User: The target is arsenate reductase (glutaredoxin) from Bacteroidota.

Target sequence: MITIYHNPRCSKSREAIKFLDEKKVPYKIVEYLKQTPDKNALKTLLNKLHCKPIDVVRKNEELFKTHFKNKNFTDEEWIDIIVQHPILLERPIVEKNYKALIARPTEKIVELL

Starting antibody Fv, with heavy (HC) and light (LC) chains each numbered sequentially: VH: QVQLVQSGAEVKKPGSSVKVSCKASGGNFRKFTISWVRQAPGQGLEWMGWIFPLAGTTNYAQKFQGRVIITADESSNTAYMELNSLKSEDTAVYYCAKISLDYYNSSGSFFTPVLDIWGQGTMVTVSS VL: DIVLTQTPLSLPVSLGDQASISCRSSQSLNDSSGKADLHWYLQKPGQSPKLLIYKASNRASGVPDRFSGSGSGTDFTLKISRVEAEDLGVYFCSQGDYEPRYTFGAGTKLELK

Structure prediction before any mutation:
């Protein structure tokens, strides 16, 4: 079962949904802005992504520029920040079993199929 | 164990300001999100806003936007709530409370922003 | 804003009675897993509120098993199987949405007949 971490206001996130629909792949949606992964779930997802927390932070967000730019936080602190401010999480993230990826470009999703 | 201890009761005149303190002990203050909730005599609970000291970020209820300032001092592990332009209807007990980042259930794994530790409350009376 | 409506506002009981308190939300509180972000607090006389139930049905640490919560969507219930003197006070339902912004019901006063 594929899970997509989705923001419907994001074009790349909508593109990933369209890609899965066209491939007739069953999937589950998590709208992470409304239902945010907790610290343990985020740690598990980062392990599947093979990423540090900072690598999945959206640095073009105004929130990042005003409060986080040029500051140093530990990995654990970044996890706390992302849970408190899920707008900072890069999307879409697509997860299957023990693997996950950021679907940028969208075609990366085939790596999970 | 985390404890939140608030400053003492205050009597204020209309048009003035009040600044209530909330000192945390135990745990890691930088990572606490501290919320402020008030309760007018005989009334229910009303959320005012919170601060996340690690990030220095705040969120204010629309009703209090422009009148409330929530700050934190990491060196003293103390959060502050300042309410300006006081009116008689601002007479209330003001609570600080910690938002928990650690509550979850095993089937969901989603962040559950509950207020798990509360301060003792601070009575603020606004009278002429 | 989400409005929470509690009924009854006052609930007179005798010790040993079963008590039932209702909370209705203006919008669905379900998360993507079908669990609901509805919480219950007890404020005993002269005390600050204390968390009882989180996510509709989970008892907070140290809460006796005579307390149970149920419901989903917009309709929620808190039950006390056998009321004890220490259970008297005002019960509030609450929700915290994804940013989080909190709202509370008006409260239900559990009091002796």
């Amino acid at each position: 079962m594929i899970t997509i971490y989705h923001n419907p206001r994001c074009s790349k996130s909508r593109e990933a949904i369209k890609f899965l629909d066209e491939k007739k792949v069953p999937y589950k949606i998590v709208e992470y802005l409304k239902q945010t992964p907790d610290k343990n779930a985020l740690k598990t997802l980062l392990n599947k992504l093979h990423c540090k927390p900072i690598d999945v932070v959206r640095k073009n967000e105004e929130l990042f520029k005003t409060h986080f730019k040029n500051k140093n936080f530990t990995d654990e602190e970044w996890i706390d920040i992302i849970v408190q401010h899920p707008i900072l999480l890069e999307r879409p993230i697509v997860e299957k079993n023990y693997k996950a990826l950021i679907a940028r470009p969208t075609e990366k999703i085939v790596e999970l199929l | 164990q985390v404890q939140l201890v608030q400053s003492g009761a205050e009597v204020k005149k209309p048009g003035s300001s009040v600044k209530v303190s909330c000192k945390a002990s135990g745990g890691n203050f930088r990572k606490f999100t501290i919320s402020w909730v008030r309760q007018a005599p005989g009334q229910g609970l009303e959320w005012m806003g919170w601060i996340f000291p690690l990030a220095g970020t705040t969120n204010y209820a629309q009703k209090f936007q422009g009148r409330v300032i929530i700050t934190a001092d990491e060196s003293s592990n103390t959060a502050y709530m300042e309410l300006n332009s006081l009116k008689s209807e601002d007479t209330a007990v003001y609570y600080c409370a910690k938002i928990s980042l650690d509550y979850y259930n095993s089937s969901g794994s989603f962040f559950t922003p509950v207020l798990d530790i509360w301060g003792q409350g601070t009575m603020v009376t606004v009278s002429s | 804003d989400i409005v929470l409506t509690q009924t009854p506002l006052s609930l007179p009981v005798s010790l040993g009675d079963q008590a039932s308190i209702s909370c209705r939300s203006s919008q669905s509180l379900n998360d993507s897993s079908g669990k609901a972000d509805l919480h219950w607090y007890l404020q005993k006389p002269g005390q600050s509120p204390k968390l009882l139930i989180y996510k509709a049905s989970n008892r907070a640490s140290g809460v006796p098993d005579r307390f149970s919560g149920s419901g989903s969507g917009t309709d929620f219930t808190l039950k006390i199987s056998r009321v004890e003197a220490e259970d008297l006070g005002v019960y509030f339902c609450s929700q915290g949405d994804y940013e989080p912004r909190y709202t509370f019901g008006a409260g239900t006063k559990l009091e002796l007949k």

Model: All structures and binding outcomes here are predictions, with no measurements behind them.

User: The first trial combines HC L101K and Y103N. HC Leu101 only grazes target Lys39 and Gln84, and HC Tyr103 has no steady contact. What's the predicted effect on binding?

Model: Positive, so this variant becomes the template for further replacements. In CDR-H3, Lys101 hydrogen-bonds to target Gln84 and Asn103 to target Asp38, while HC Phe52 gains contact with target His85. Polar side chains probably suit these polar partners, though neither replacement can be credited alone.

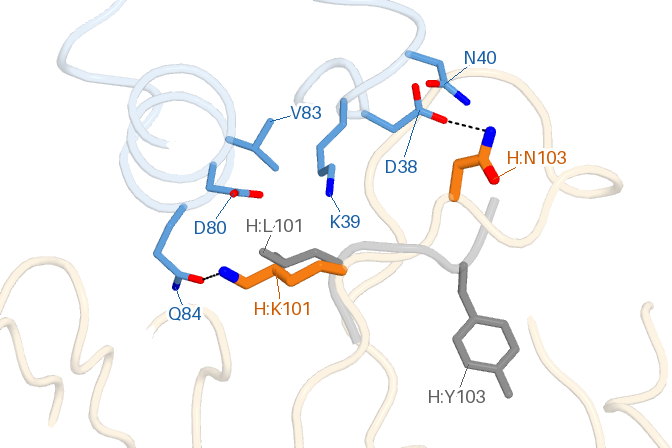
HC L101K and Y103N near target Asp38, Lys39 and Gln84, with old side chains gray, new ones orange and target residues blue. Only one of the repeated predictions is pictured each time, with dashes for its possible hydrogen bonds; the text follows the consensus of the predictions, so the two can differ.

User: HC Phe52, in CDR-H2, rests against target Asp80, Ile81, Gln84 and His85. Would F52V be expected to disrupt binding?

Model: Yes, predicted binding is severely disrupted. Valine reaches only target Gln84. HC Lys31 also stops resting against target Asp80, and HC Lys101 loses its hydrogen bond. The broad ring likely covers this helical surface and steadies neighboring contacts.

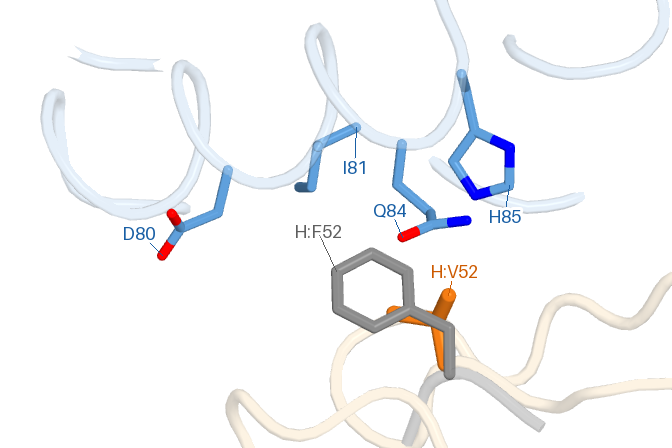
HC F52V beside target Asp80, Ile81, Gln84 and His85.

User: HC Lys31 forms a salt bridge with target Asp80, and HC Phe110 lies against target Val30 and Gln35. Say whether HC K31R with F110R raises predicted binding.

Model: It doesn't; it lowers it sharply. HC Arg31 bridges to target Glu76 and Asp80 but sits near the positive target Lys39. HC Arg110 keeps target Gln35 and loses Val30. Charge repulsion or lost hydrophobic contact could outweigh the added salt bridge.

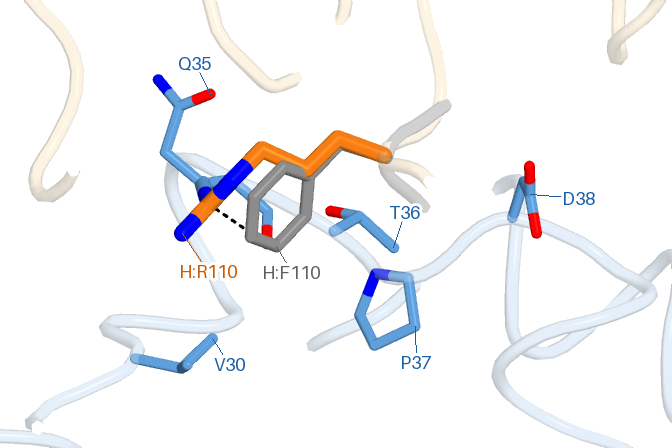
HC F110R with target Val30, Gln35 and Thr36.

User: Would the binder be predicted to bind better or worse after HC F52Q and LC Y98G? HC Phe52 covers the target helix around Ile81, and LC Tyr98, in CDR-L3, touches target Leu33 and Lys34.

Model: Much worse, apparently. HC Gln52 touches target Gln84 and hydrogen-bonds to His85, but leaves Asp80 and Ile81. LC Gly98 makes only a backbone hydrogen bond with target Lys34, and HC Trp50 and Lys101 both let go of target Gln84. The new bonds seem poor compensation for the aromatic surfaces removed.

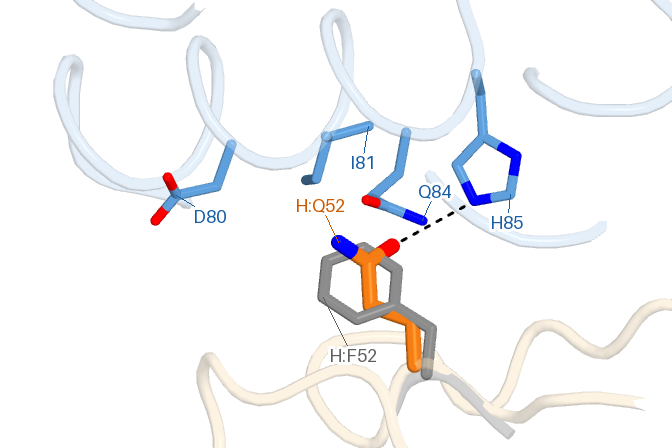
HC F52Q beside target Asp80, Ile81, Gln84 and His85.

User: Next come HC R30N and F52L. HC Arg30 pairs with target Glu77, and HC Phe52 spans target Asp80, Ile81, Gln84 and His85. Is this variant predicted to bind less well than the template?

Model: Yes, far weaker binding is predicted. HC Asn30 has no steady contact, and HC Leu52 keeps only target Ile81 and Gln84. The HC Lys31 salt bridge and Lys101 hydrogen bond also disappear. Lost charge pairing and thinner coverage of the helix may both contribute.

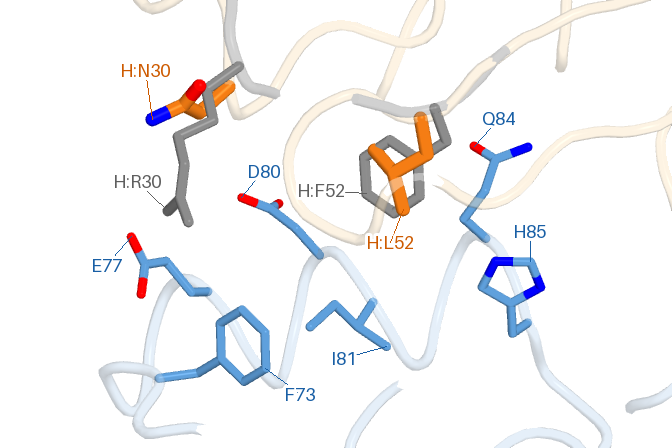
HC R30N and F52L near target Glu77, Asp80, Ile81 and Gln84.

User: HC Pro53 has no steady target contact, and HC Ser109 bonds backbone to backbone with target Asp38. What's the predicted effect of HC P53I with S109R?

Model: Positive, and both replacements join the template. HC Ile53 makes no steady contact either, HC Arg109 keeps the backbone bond, and HC Lys31 fits less closely against target Asp80. These contacts don't explain the gain.

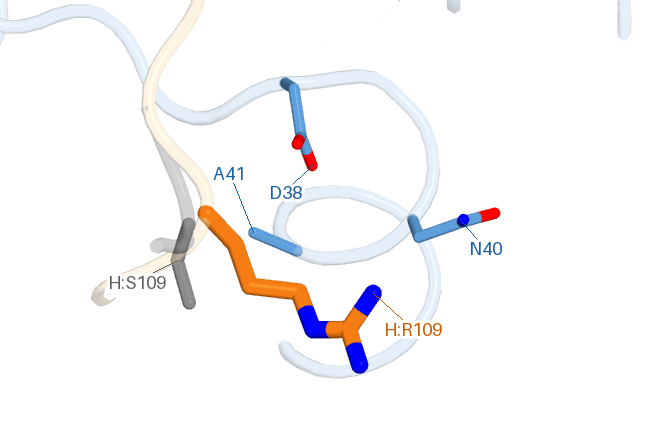
HC S109R near target Asp38, Asn40 and Ala41.

User: HC Arg109 holds that backbone bond to target Asp38, while LC Asp31 touches and hydrogen-bonds to target Gln35. Would HC R109K with LC D31N be expected to disrupt binding?

Model: No, predicted binding looks undisturbed, and the template stays. HC Lys109 keeps the bond and touches target Ala41. LC Asn31 remains against target Gln35 without the hydrogen bond. HC Lys31 and Phe110 gain contact with target Asp80 and Thr36, respectively, so small gains and losses may cancel.

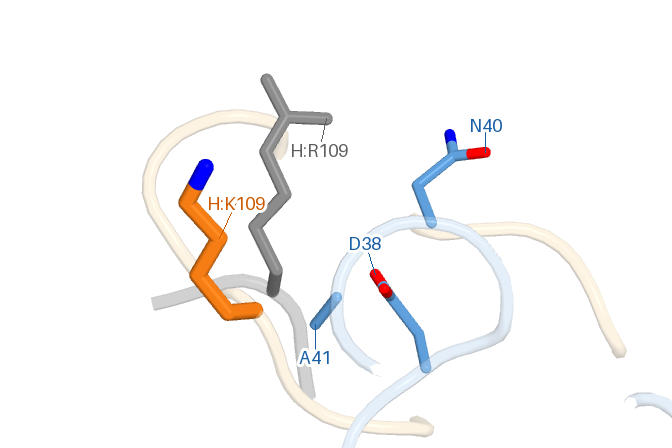
HC R109K near target Asp38, Asn40 and Ala41.

User: HC Phe110 contacts target Val30 and Gln35, and LC Tyr98 contacts target Leu33 and Lys34. Say whether HC F110V with LC Y98L raises predicted binding.

Model: It doesn't; it lowers it greatly. HC Val110 retains only target Gln35, and LC Leu98 touches target Gln84 instead of its former partners. HC Arg109 and Phe111 gain contacts, but the smaller side chains leave target Val30 and Leu33, which plausibly matters more. The loss can't be assigned to either replacement alone.

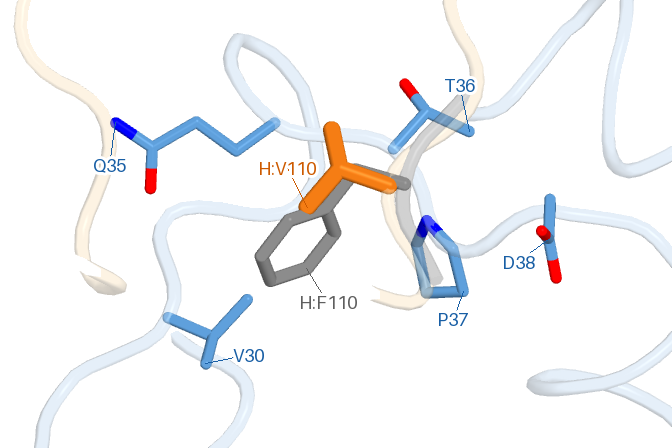
HC F110V with target Val30, Gln35 and Thr36.

User: Would the binder do better or worse with HC R109K alone, where arginine has the backbone bond to target Asp38?

Model: Neither, predicted binding should be similar, so arginine stays. Lysine preserves the bond and touches target Ala41, while HC Asn103 settles against target Asp38. A backbone interaction can presumably accommodate either long, positive side chain.

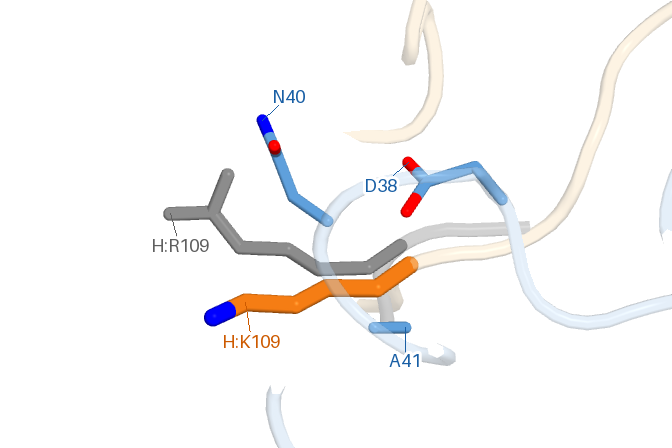
HC R109K beside target Asp38 and Ala41.

User: HC Thr33, in CDR-H1, touches and hydrogen-bonds to target Gln84. Would the T33Y variant be expected to bind less well than the template?

Model: Yes, much weaker binding is expected. No reliable bound arrangement emerges, so new contacts can't be described. Tyrosine keeps a hydroxyl but carries it on a long, bulky ring, probably too large for the space beside target Gln84.

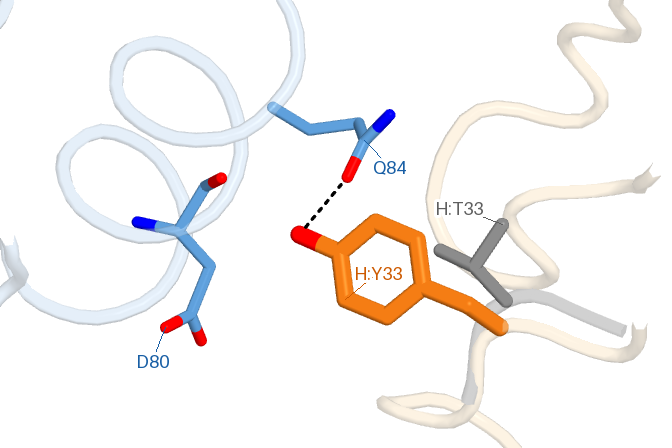
HC T33Y near target Asp80 and Gln84.

User: Now HC T33Y comes with L54Y. HC Thr33 bonds to target Gln84, and HC Leu54 nestles against target Phe73, Glu77 and Ile81. What's the predicted effect?

Model: Strongly negative. Again the binder's placement is uncertain. Since T33Y does this by itself, the trial says little about tyrosine at HC 54, beyond showing no rescue.

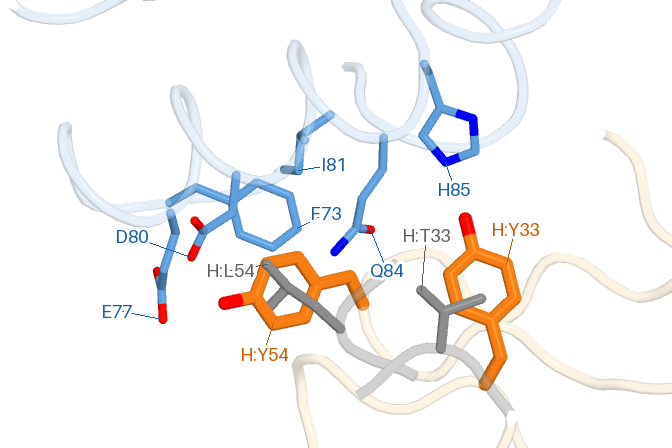
HC T33Y and L54Y near target Phe73, Glu77, Ile81 and Gln84.

User: HC Phe111, in CDR-H3, touches target Thr36 and Val83 and bonds backbone to backbone with Thr36. Would F111I be expected to disrupt binding?

Model: No, it enhances predicted binding and enters the template. Isoleucine keeps those interactions and also touches target Asp38. HC Lys31, Arg109 and Phe110 gain contact with target Asp80, Ala41 and Thr36, respectively. A compact, branched hydrophobic side chain may let the loop sit more snugly.

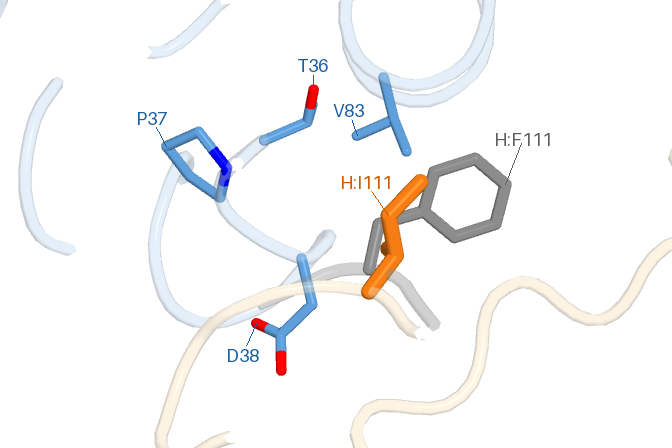
HC F111I among target Thr36, Pro37, Asp38 and Val83.

User: HC Lys31 lies against target Asp80 and forms a salt bridge with it, but is also near the like-charged target Lys39. Say whether K31I raises predicted binding.

Model: It doesn't; it lowers it. Isoleucine still touches target Asp80 but cannot pair with its charge. HC Asn105 replaces Asn103 in bonding to target Asp38, and LC Ser32 loses a hydrogen bond to the backbone of target Ile29. The salt bridge seems worth more than relief from the repulsion.

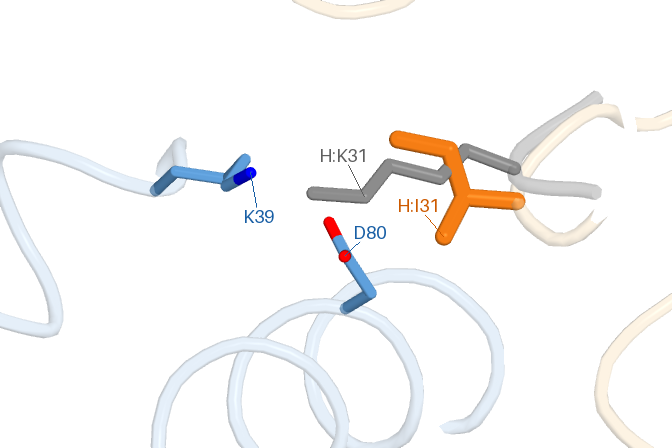
HC K31I near target Lys39 and Asp80.

User: HC Ala55 touches target Phe68, and LC Tyr98 touches target Leu33. Would predicted binding be better or worse after HC A55R with LC Y98D?

Model: Far worse, apparently, with no dependable model of the complex. Both replacements bring charge to hydrophobic partners, and arginine adds considerable bulk, so either could be responsible.

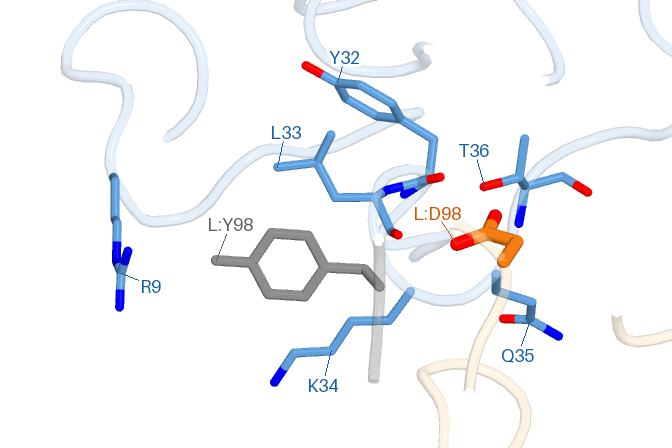
LC Y98D, laid onto the template's pose, near target Arg9, Leu33 and Lys34.

User: In the current template, HC Arg109 touches target Ala41 as well as bonding to the backbone of Asp38. Is the R109K variant predicted to bind less well here?

Model: No, comparable binding is predicted, and the template is unchanged. Lysine keeps the backbone bond but loses target Ala41. That contact comes and goes without shifting the outcome, suggesting it matters little.

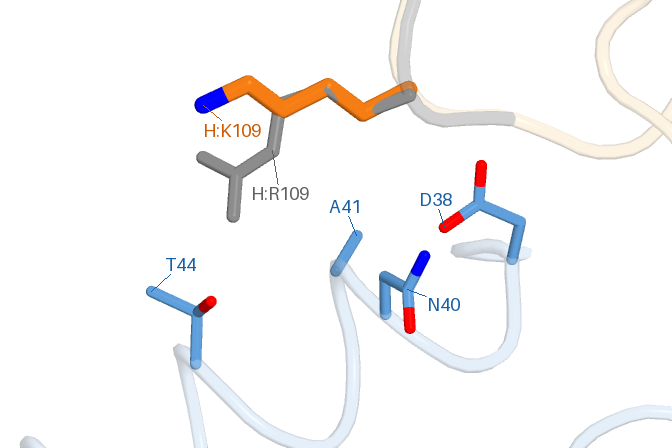
HC R109K near target Asp38, Ala41 and Thr44.

User: HC Phe52 covers target Asp80, Ile81, Gln84 and His85, while HC Phe110 now spans target Val30, Gln35, Thr36 and Pro37. What's the predicted effect of HC F52L with F110L?

Model: Strongly negative, and the binder has no trustworthy position on the target. Leucine preserves hydrophobicity but lacks the broad, flat face of phenylalanine. Shape therefore probably matters at one or both positions.

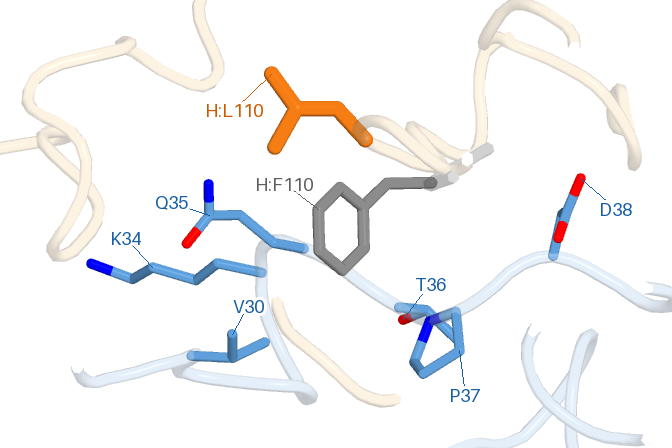
HC F110L with target Val30, Gln35, Thr36 and Pro37.

User: HC Ile111 contacts target Thr36, Asp38 and Val83, with a backbone bond to Thr36. LC Pro100 just brushes target Gln84. Would HC I111G with LC P100M be expected to disrupt binding?

Model: Yes, predicted binding is weakened. HC Gly111 only skims target Thr36 and Asp38, and LC Met100 stays as peripheral as proline. HC Lys101 and Asn103 lose their hydrogen bonds, though HC Asn105 picks up target Asp38. Glycine likely leaves a gap and loosens CDR-H3, but the LC replacement may contribute too.

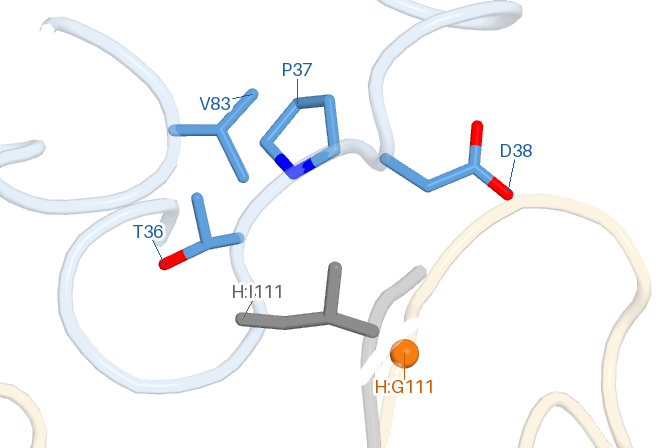
HC I111G among target Thr36, Pro37, Asp38 and Val83.

User: Which design is best overall, and what does this target want from a binder?

Model: The best carries HC P53I, L101K, Y103N, S109R and F111I. It is predicted to bind far better than the starting design, with a confidently modelled interface.

Its sequence: VH: QVQLVQSGAEVKKPGSSVKVSCKASGGNFRKFTISWVRQAPGQGLEWMGWIFILAGTTNYAQKFQGRVIITADESSNTAYMELNSLKSEDTAVYYCAKISKDNYNSSGRFITPVLDIWGQGTMVTVSS VL: DIVLTQTPLSLPVSLGDQASISCRSSQSLNDSSGKADLHWYLQKPGQSPKLLIYKASNRASGVPDRFSGSGSGTDFTLKISRVEAEDLGVYFCSQGDYEPRYTFGAGTKLELK

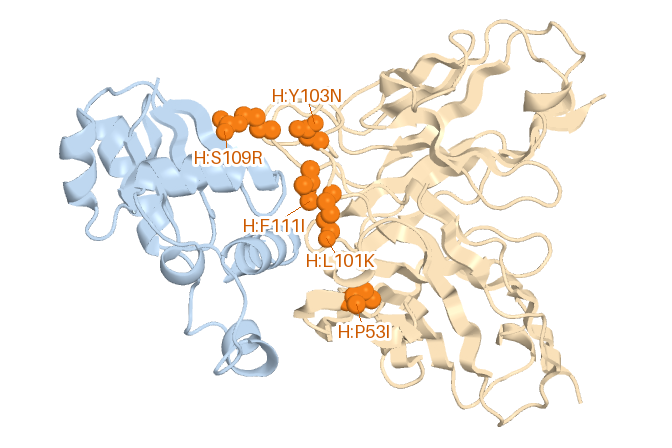
The whole final complex, with the target pale blue, the binder pale orange and side chains that differ from the start as orange spheres.

Along the target's helical surface, the predictions favor a phenylalanine at HC 52, covering target Asp80, Ile81, Gln84 and His85, and a small threonine at HC 33, bonding to Gln84. They favor lysine at HC 31 opposite target Asp80. HC Arg30 pairs with target Glu77, and HC Leu54 and Ala55 meet target Phe73 and Phe68, though these positions are never changed alone.

Around the target's loop from Leu33 to Asp38, they favor isoleucine at HC 111 and accept arginine or lysine at HC 109, with backbone bonds to target Thr36 and Asp38. HC Lys101 and Asn103 are favored as a pair, bonding to target Gln84 and Asp38. The rings of HC Phe110 and LC Tyr98 appear worth keeping against target Val30 and Leu33, although that evidence comes only from combined replacements.

The predictions argue against shrinking those aromatic side chains, crowding HC 33, removing the charge at HC 31, stripping HC 111 to glycine, or placing charges against the target's hydrophobic patches.